The target is a bacterial protein containing a BFN domain, and the sequence used here may be only part of the full protein: MVLVELSKIIIDEKRQDQIIVLKEKNGDRQFPIIIGFLEASSIKMKLSGIEVPRPMTHDLLIAVIEGLGAKIDKLIIDKLVDNTFHAKLELALENGNVRRIDCRPSDGVAMVVRSKAEIYVEEEVLKKTAFLKQ

Its site is built mostly from β-strands, which offer hydrophobic side chains and backbone hydrogen-bonding groups, with charged residues close by. The binder is a nanobody that starts from this sequence: QWQLVESGGGLVQAGGSLRLSCTASGFIISWHINGWYRQTAGNEREWVAFIWFNGELDYADSVKGRFTISRDNAKNTVYLQMNSLKPEDTAVYYCATLRIPPKPNTPPPIYWGQGTPVTVSS

Structure prediction before any mutation:
């Protein structure tokens, strides 16, 4: 699997069209993912350093994971099935075991920006996504 | 129906300039991601330049400083100004639009023009 990072987030509030772009950290490949407005707002607010008076949904999810004694280890974008990206949040448990929780990449990235976990993409997904290398 | 019509390709000497045009019909070009790819014989298409729906620009390292992508929203047209052309820039150039559909967690589908050949002679 290939280490990637969030390169861009682009939001059009009027048309509710939102895109993130993930880029190979040690390479030149990149690919876009269309995401929902709520997930995009969550990512943008976190990256902009906006403090909210009450925890938002993704803040609450972090608190629940940590309150149960687990940590987010990584996000893995593992499949493209029926033109839809699939992902797993990999959690490290207190007992040393690992759990993989199915999630949308949009929610996964929102969680990662809050927890500083790394993002990985399976090679087969990266090959399928049409943003060819430079 | 969505269509992309390219023009402006041809033969030019090294060091010269060409301007490629791509006019869209059936959709508003500025609502999507627009760009240019190129393809040499025996190779995969490679990305050249993009203009995003918010106006941000990206260029491949091989063309930075020589090529400029732009968009005229009133004419529904994307341009690629190619300056200081080299024989290595010889390729078929394709206009592309990455459509932004309403389905989250999907890749945008790509719509292609027919291609316009560019030959740079030494």

Residues are numbered sequentially along each chain, without an antibody numbering scheme. All structures are predictions, and each outcome is computed from the predicted interface rather than measured. Every mutant is made from and compared with the working design, the best design up to that point.

The first mutant, N54D, puts a negative charge in the binder's CDR2, where Asn54 rests against the target's Ile10. It ranks lower than the starting design. No reliable model of the complex emerges, so its contacts are unknown, but a carboxylate is probably harder to strip of water than an amide beside this hydrophobic residue.

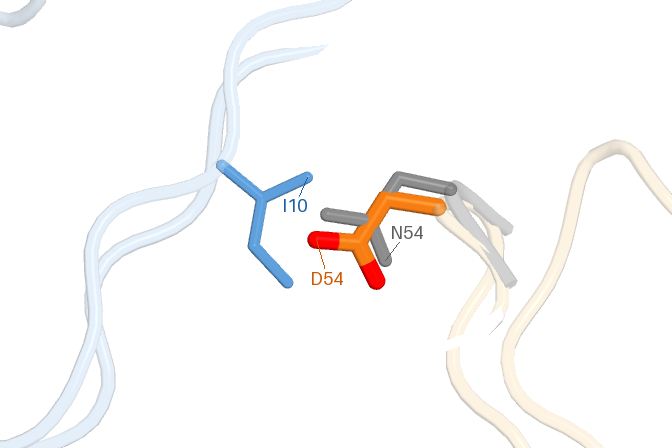
N54D beside the target's Ile10, with the old side chain in gray, the new one in orange and target residues in blue. In every panel, a dashed line is a polar contact in that particular model; only those that persist from model to model count as bonds in the text.

N105T alters a CDR3 asparagine that pairs its backbone with the target's Ile34 and Phe85, lies against Arg104 and Pro105, and hydrogen-bonds to Ser106. The ranking hardly moves, and Asn105 stays. Threonine keeps the backbone pairing and gives up the rest, while contacts elsewhere shift in both directions. The main chain may therefore supply much of what this position contributes.

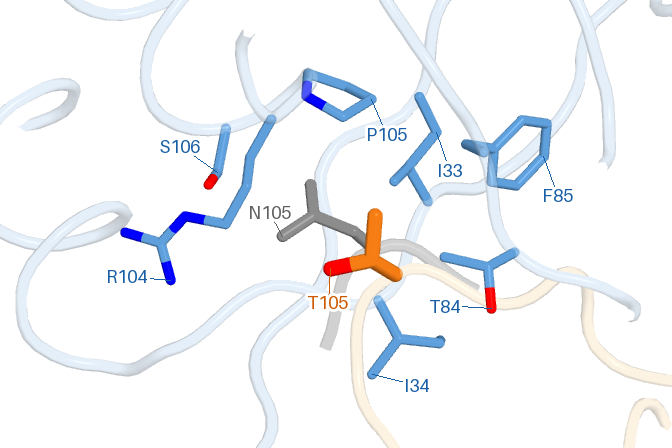
N105T among the target's Ile34, Phe85, Arg104, Pro105 and Ser106.

F53A removes a CDR2 ring that covers the target's Ile10, Asp12 and Ile19. This mutant ranks lower and cannot be placed on the target with confidence. A methyl group presumably leaves the isoleucines poorly covered.

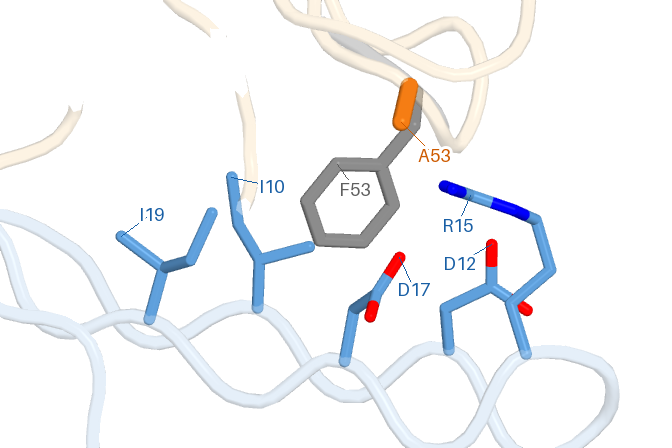
F53A with the target's Ile10, Asp12 and Ile19.

F50W enlarges the binder's Phe50, which meets the target's Phe131. The result is a lower rank and an uncertain binding mode. The indole may be too bulky for a space that accommodates a phenyl ring.

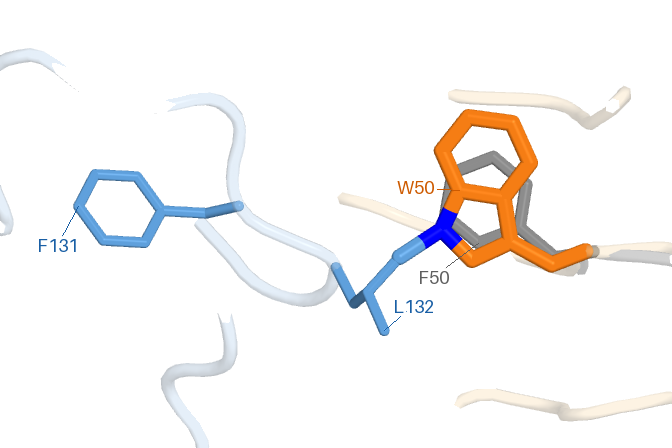
F50W next to the target's Phe131 and Leu132.

In W52M, methionine replaces a CDR2 tryptophan that spans the target's Lys8, Ile10, Ile19, Val21 and Phe131. It ranks below the working design, with no dependable structure to inspect. In this background, a flexible chain may be a poor substitute for the broad ring.

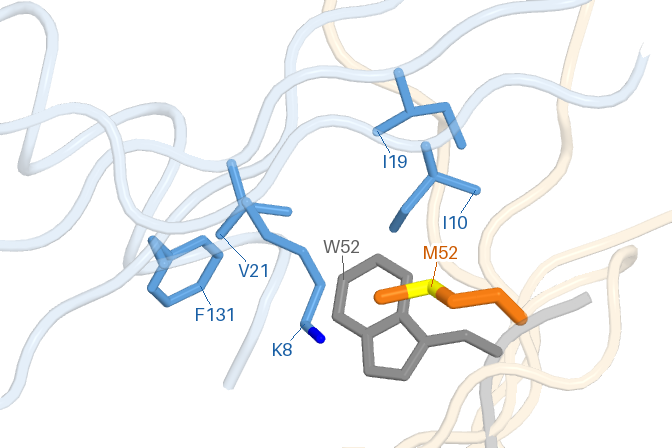
W52M facing the target's Lys8, Ile10, Ile19, Val21 and Phe131.

F50P/P108D changes both the ring that touches the target's Phe131 and a CDR3 proline that sits on the target's Pro32 and Ile34. The pair ranks far lower and yields no trustworthy complex. Proline could distort the binder's strand, and aspartate would bring charge to a nonpolar surface, but their effects cannot be separated.

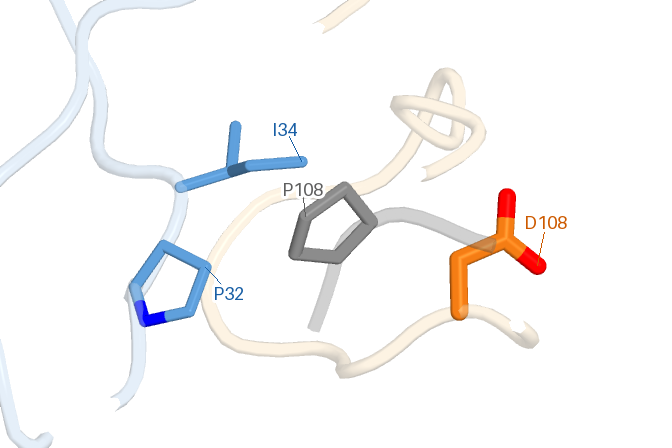
P108D with the target's Pro32 and Ile34.

I100N makes a polar residue of CDR3's Ile100, which contacts the target's Asp17 and Ile19. The mutant ranks lower. Its position on the target is unresolved, although loss of hydrophobic contact is a plausible cause.

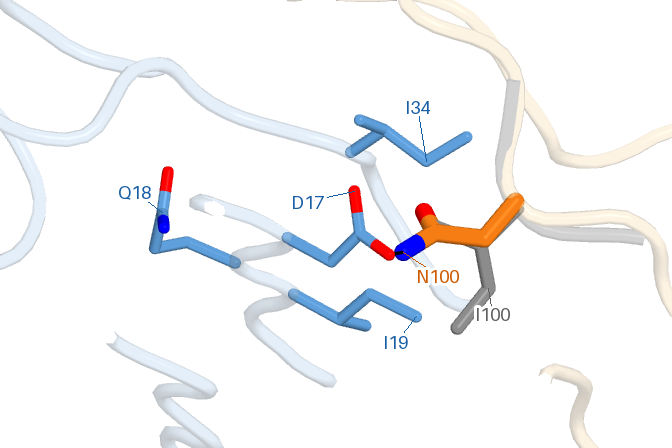
I100N near the target's Asp17, Gln18, Ile19 and Ile34.

I100L offers the same target residues, Asp17 and Ile19, an isomer of the original side chain. Leucine also ranks lower, again without a reliable model. Hydrophobicity alone seems insufficient, and isoleucine's branch next to the backbone may matter for fit or loop shape.

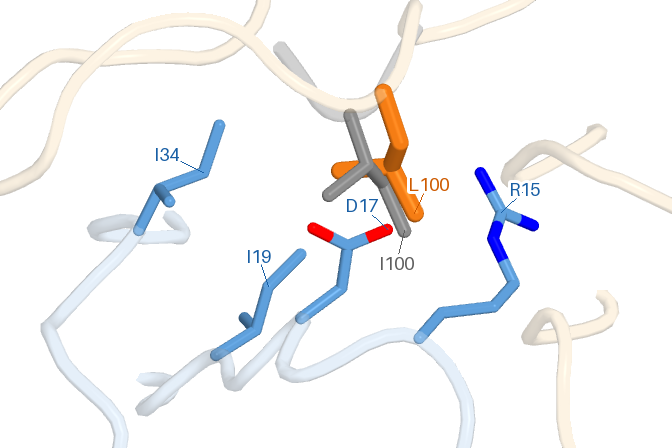
I100L near the target's Arg15, Asp17, Ile19 and Ile34.

I100R places a positive charge where the isoleucine touches the target's Asp17. The rank falls, and the prediction is too uncertain to show whether a salt bridge forms. Taken with asparagine and leucine, this suggests a preference for a compact, β-branched hydrophobic residue.

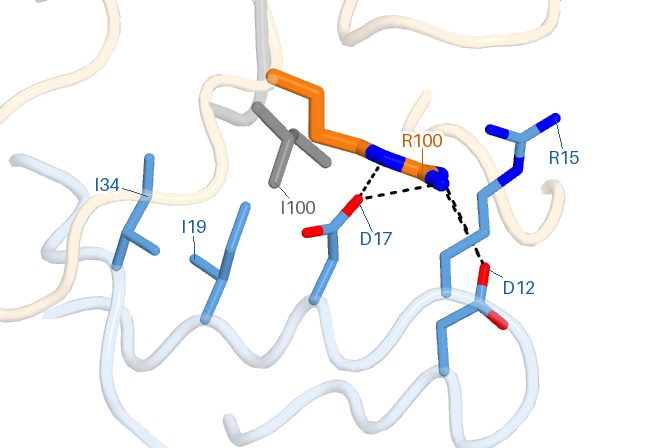
I100R with the target's Asp12, Arg15, Asp17, Ile19 and Ile34.

P107A replaces a CDR3 proline lying against the target's Leu80, Asn83 and Phe85. The mutant ranks far higher and becomes the working design. Ala107 still touches Phe85, and its backbone now hydrogen-bonds with Asn83, including main chain to main chain. Proline lacks an amide hydrogen, so supplying that donor is a likely source of the gain. Elsewhere, the binder's Tyr37 bonds to the backbone of the target's Phe131, and Phe53 reaches the target's Arg15 and Gln18, while Trp31 stops packing against Arg15.

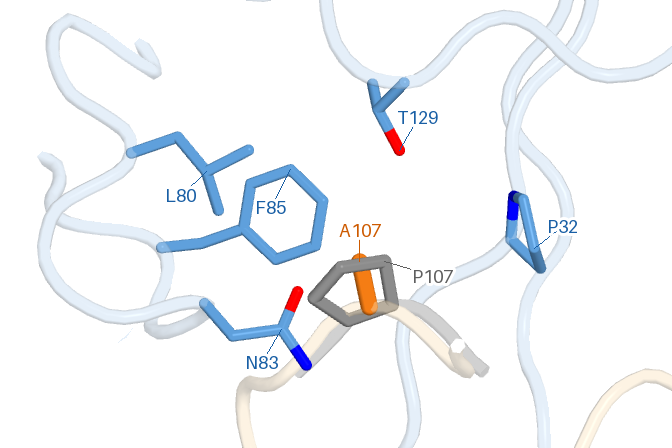
P107A among the target's Leu80, Asn83 and Phe85.

W31Y/N105D alters CDR1's Trp31, whose backbone bonds to the target's Arg15, and the asparagine beside the target's Arg104. This combination ranks higher, and both mutations are carried forward. Tyr31 adds packing against Arg15, while Asp105 keeps the asparagine's contacts and forms a salt bridge with Arg104. Either gain could outweigh the contact lost between the binder's Trp52 and the target's Phe131, and this mutant alone cannot apportion the credit.

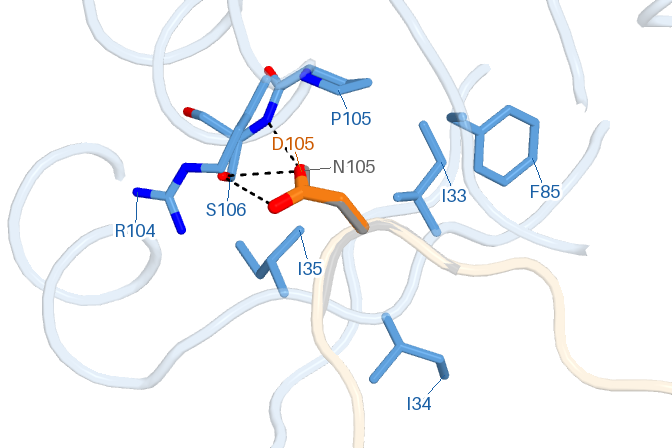
N105D among the target's Ile34, Phe85, Arg104, Pro105 and Ser106.

W52V/P101E shrinks the tryptophan, now over the target's Ile10, Ile19, Val21 and Leu132, and replaces a proline touching the target's Ile34. It ranks about level with the working design and is not kept. Val52 reaches only Ile10, and Glu101 merely grazes the target's Asp17 and Ile34. The contacts do not explain why so much lost packing is tolerated, but tryptophan is apparently dispensable in this combination.

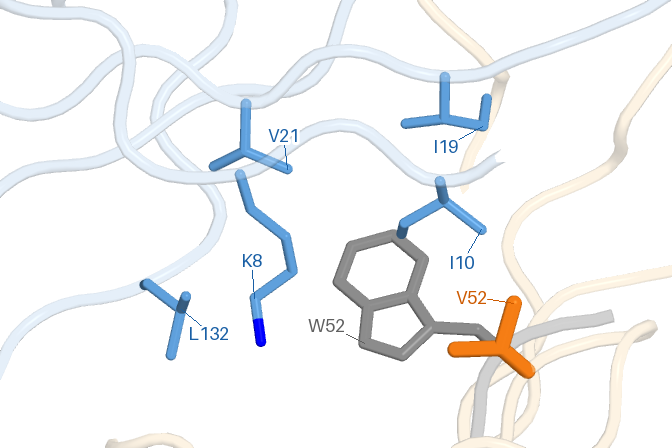
W52V facing the target's Ile10, Ile19, Val21 and Leu132.

Y31W restores tryptophan where tyrosine lies against the target's Arg15, leaving the binder's Asp105 in place. The reversion ranks lower. The backbone hydrogen bond survives but the packing disappears, which suggests that the smaller ring fits better beside the arginine. Tyrosine thus has a benefit of its own, while that of Asp105 remains unsettled.

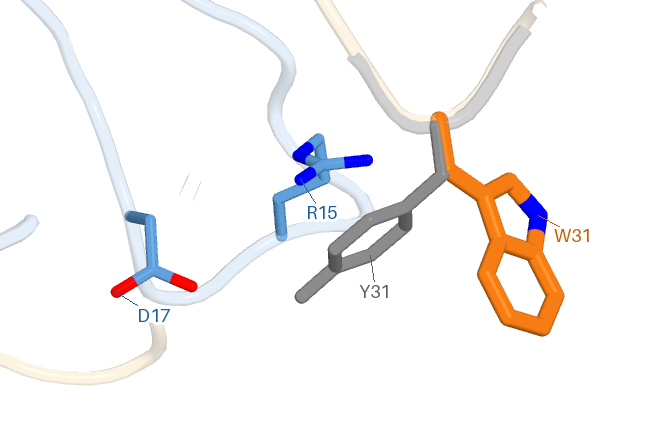
Y31W beside the target's Arg15 and Asp17.

F53W enlarges the ring nestled among the target's Ile10, Asp12, Arg15, Gln18 and Ile19. A much lower rank follows. Tryptophan gains a hydrogen bond to Asp12 but leaves Ile10. The binder's Tyr31 also loses its packing on Arg15, and Asn54 its bond to the backbone of the target's Ile11. With alanine also disfavored, this spot seems sized for phenylalanine.

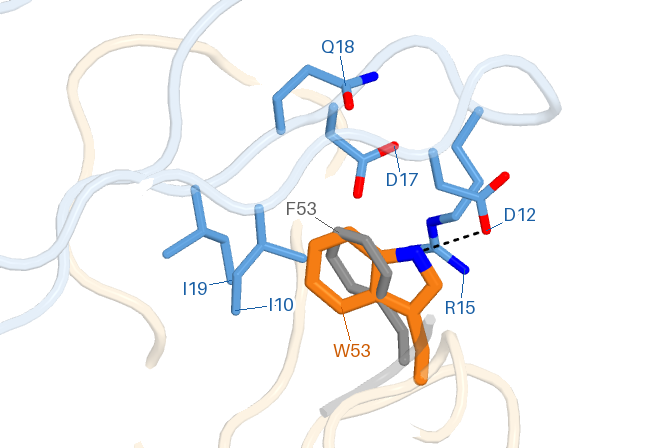
F53W among the target's Ile10, Asp12, Arg15, Gln18 and Ile19.

P109E changes a CDR3 proline that only brushes the target's Asn83. The mutant ranks higher and takes over as the working design. Glutamate makes equally little contact, and the binder's Pro108 loses touch with the target's Ile34, so the contacts offer no explanation. An effect on loop conformation or overall charge is possible.

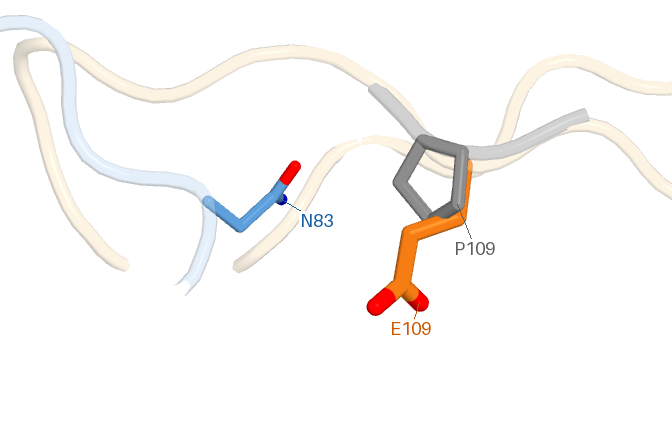
P109E near the target's Asn83.

I110P puts proline in place of an isoleucine that leans on the target's Phe131. It ranks above the working design and is retained. Pro110 keeps that contact, the binder's Pro108 now meets the target's Ile34 and Phe131, and Trp52 reaches the target's Pro32. Proline's restricted backbone may hold CDR3 in a shape that seats its neighbors better.

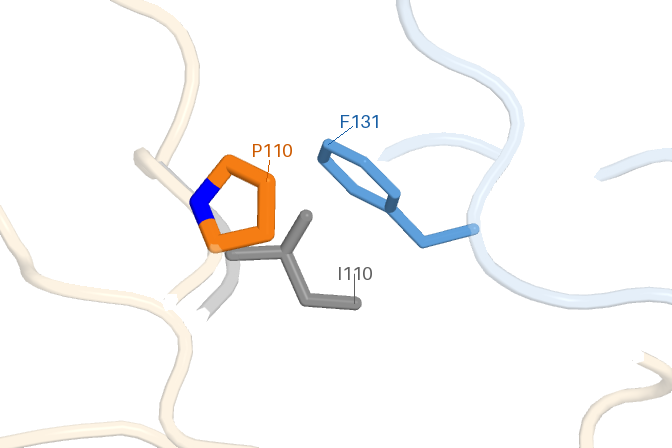
I110P against the target's Phe131.

N54F introduces an aromatic ring where asparagine touches the target's Ile10 and hydrogen-bonds to the backbone of Ile11. The ranking drops sharply. Phenylalanine still meets Ile10 but cannot make the bond, and contacts made by the binder's Trp52, Phe53 and Lys103 are lost, although its Glu56 gains a salt bridge to the target's Lys8. Since aspartate also ranks lower, the position probably calls for a small, neutral hydrogen-bond donor.

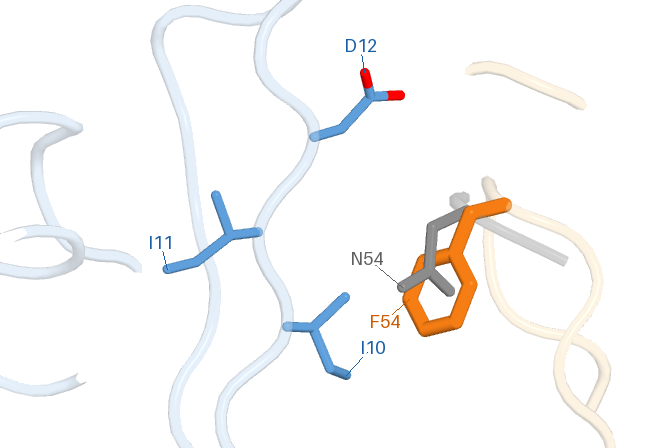
N54F with the target's Ile10, Ile11 and Asp12.

F50A/D58K removes the ring lying on the target's Phe131 and Leu132 and reverses the charge of an aspartate paired with the target's Lys8. This mutant ranks far lower. Ala50 scarcely reaches Leu132, and Lys58 sets a positive charge near Lys8, which now pairs with the binder's Glu56. Lost packing and repulsion are both plausible causes, and neither is isolated.

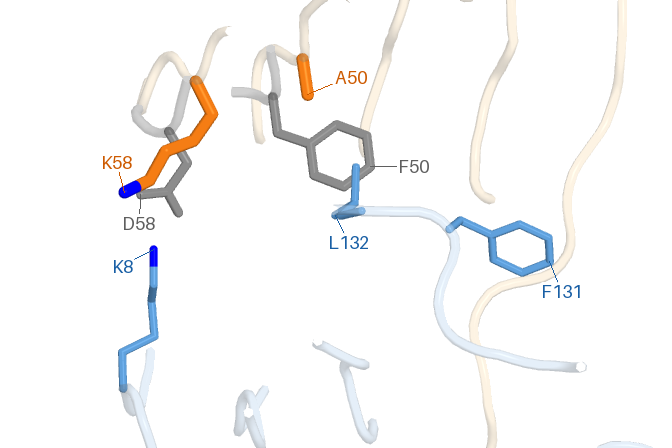
F50A/D58K with the target's Lys8, Phe131 and Leu132.

The best design overall carries W31Y/N105D/P107A/P109E/I110P. It ranks far higher than the start, and its interface is predicted with confidence. Its sequence is: QWQLVESGGGLVQAGGSLRLSCTASGFIISYHINGWYRQTAGNEREWVAFIWFNGELDYADSVKGRFTISRDNAKNTVYLQMNSLKPEDTAVYYCATLRIPPKPDTAPEPYWGQGTPVTVSS

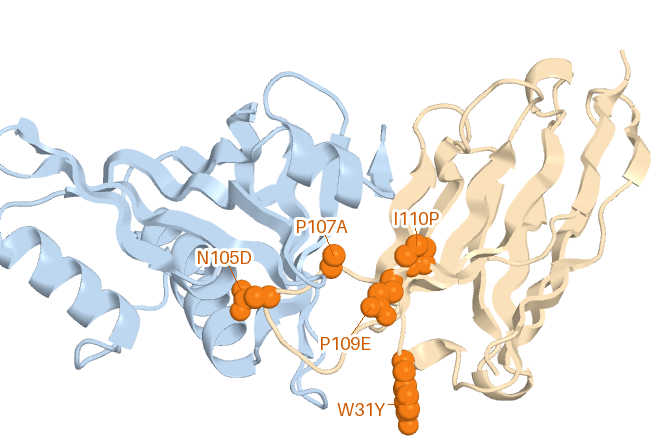
The whole final complex, with the target in pale blue, the binder in pale orange and side chains that differ from the start as orange spheres.

Against this target, the predictions favor a CDR3 whose backbone at positions 105 to 107 bonds to the target's Ile34, Asn83 and Phe85. The clearest gain comes from alanine at 107, with its free backbone amide. Aspartate at 105 complements the target's Arg104, though its separate benefit is unproven. Proline has to be judged position by position: it sits against hydrophobic target residues at 108 and 110, but ranks below alanine at 107 and glutamate at 109.

Elsewhere on the binder, the predictions favor closely fitted side chains: tyrosine at 31, phenylalanine at 50 and 53, isoleucine at 100 and the neutral amide of asparagine at 54. Aspartate at 58 matches the target's Lys8, and tryptophan at 52 gives broad coverage without being needed in every context. The changes to avoid are larger rings or much smaller residues at 50 and 53, departures from isoleucine's shape at 100, loss of the donor at 54 and, probably, positive charge facing the target's Lys8.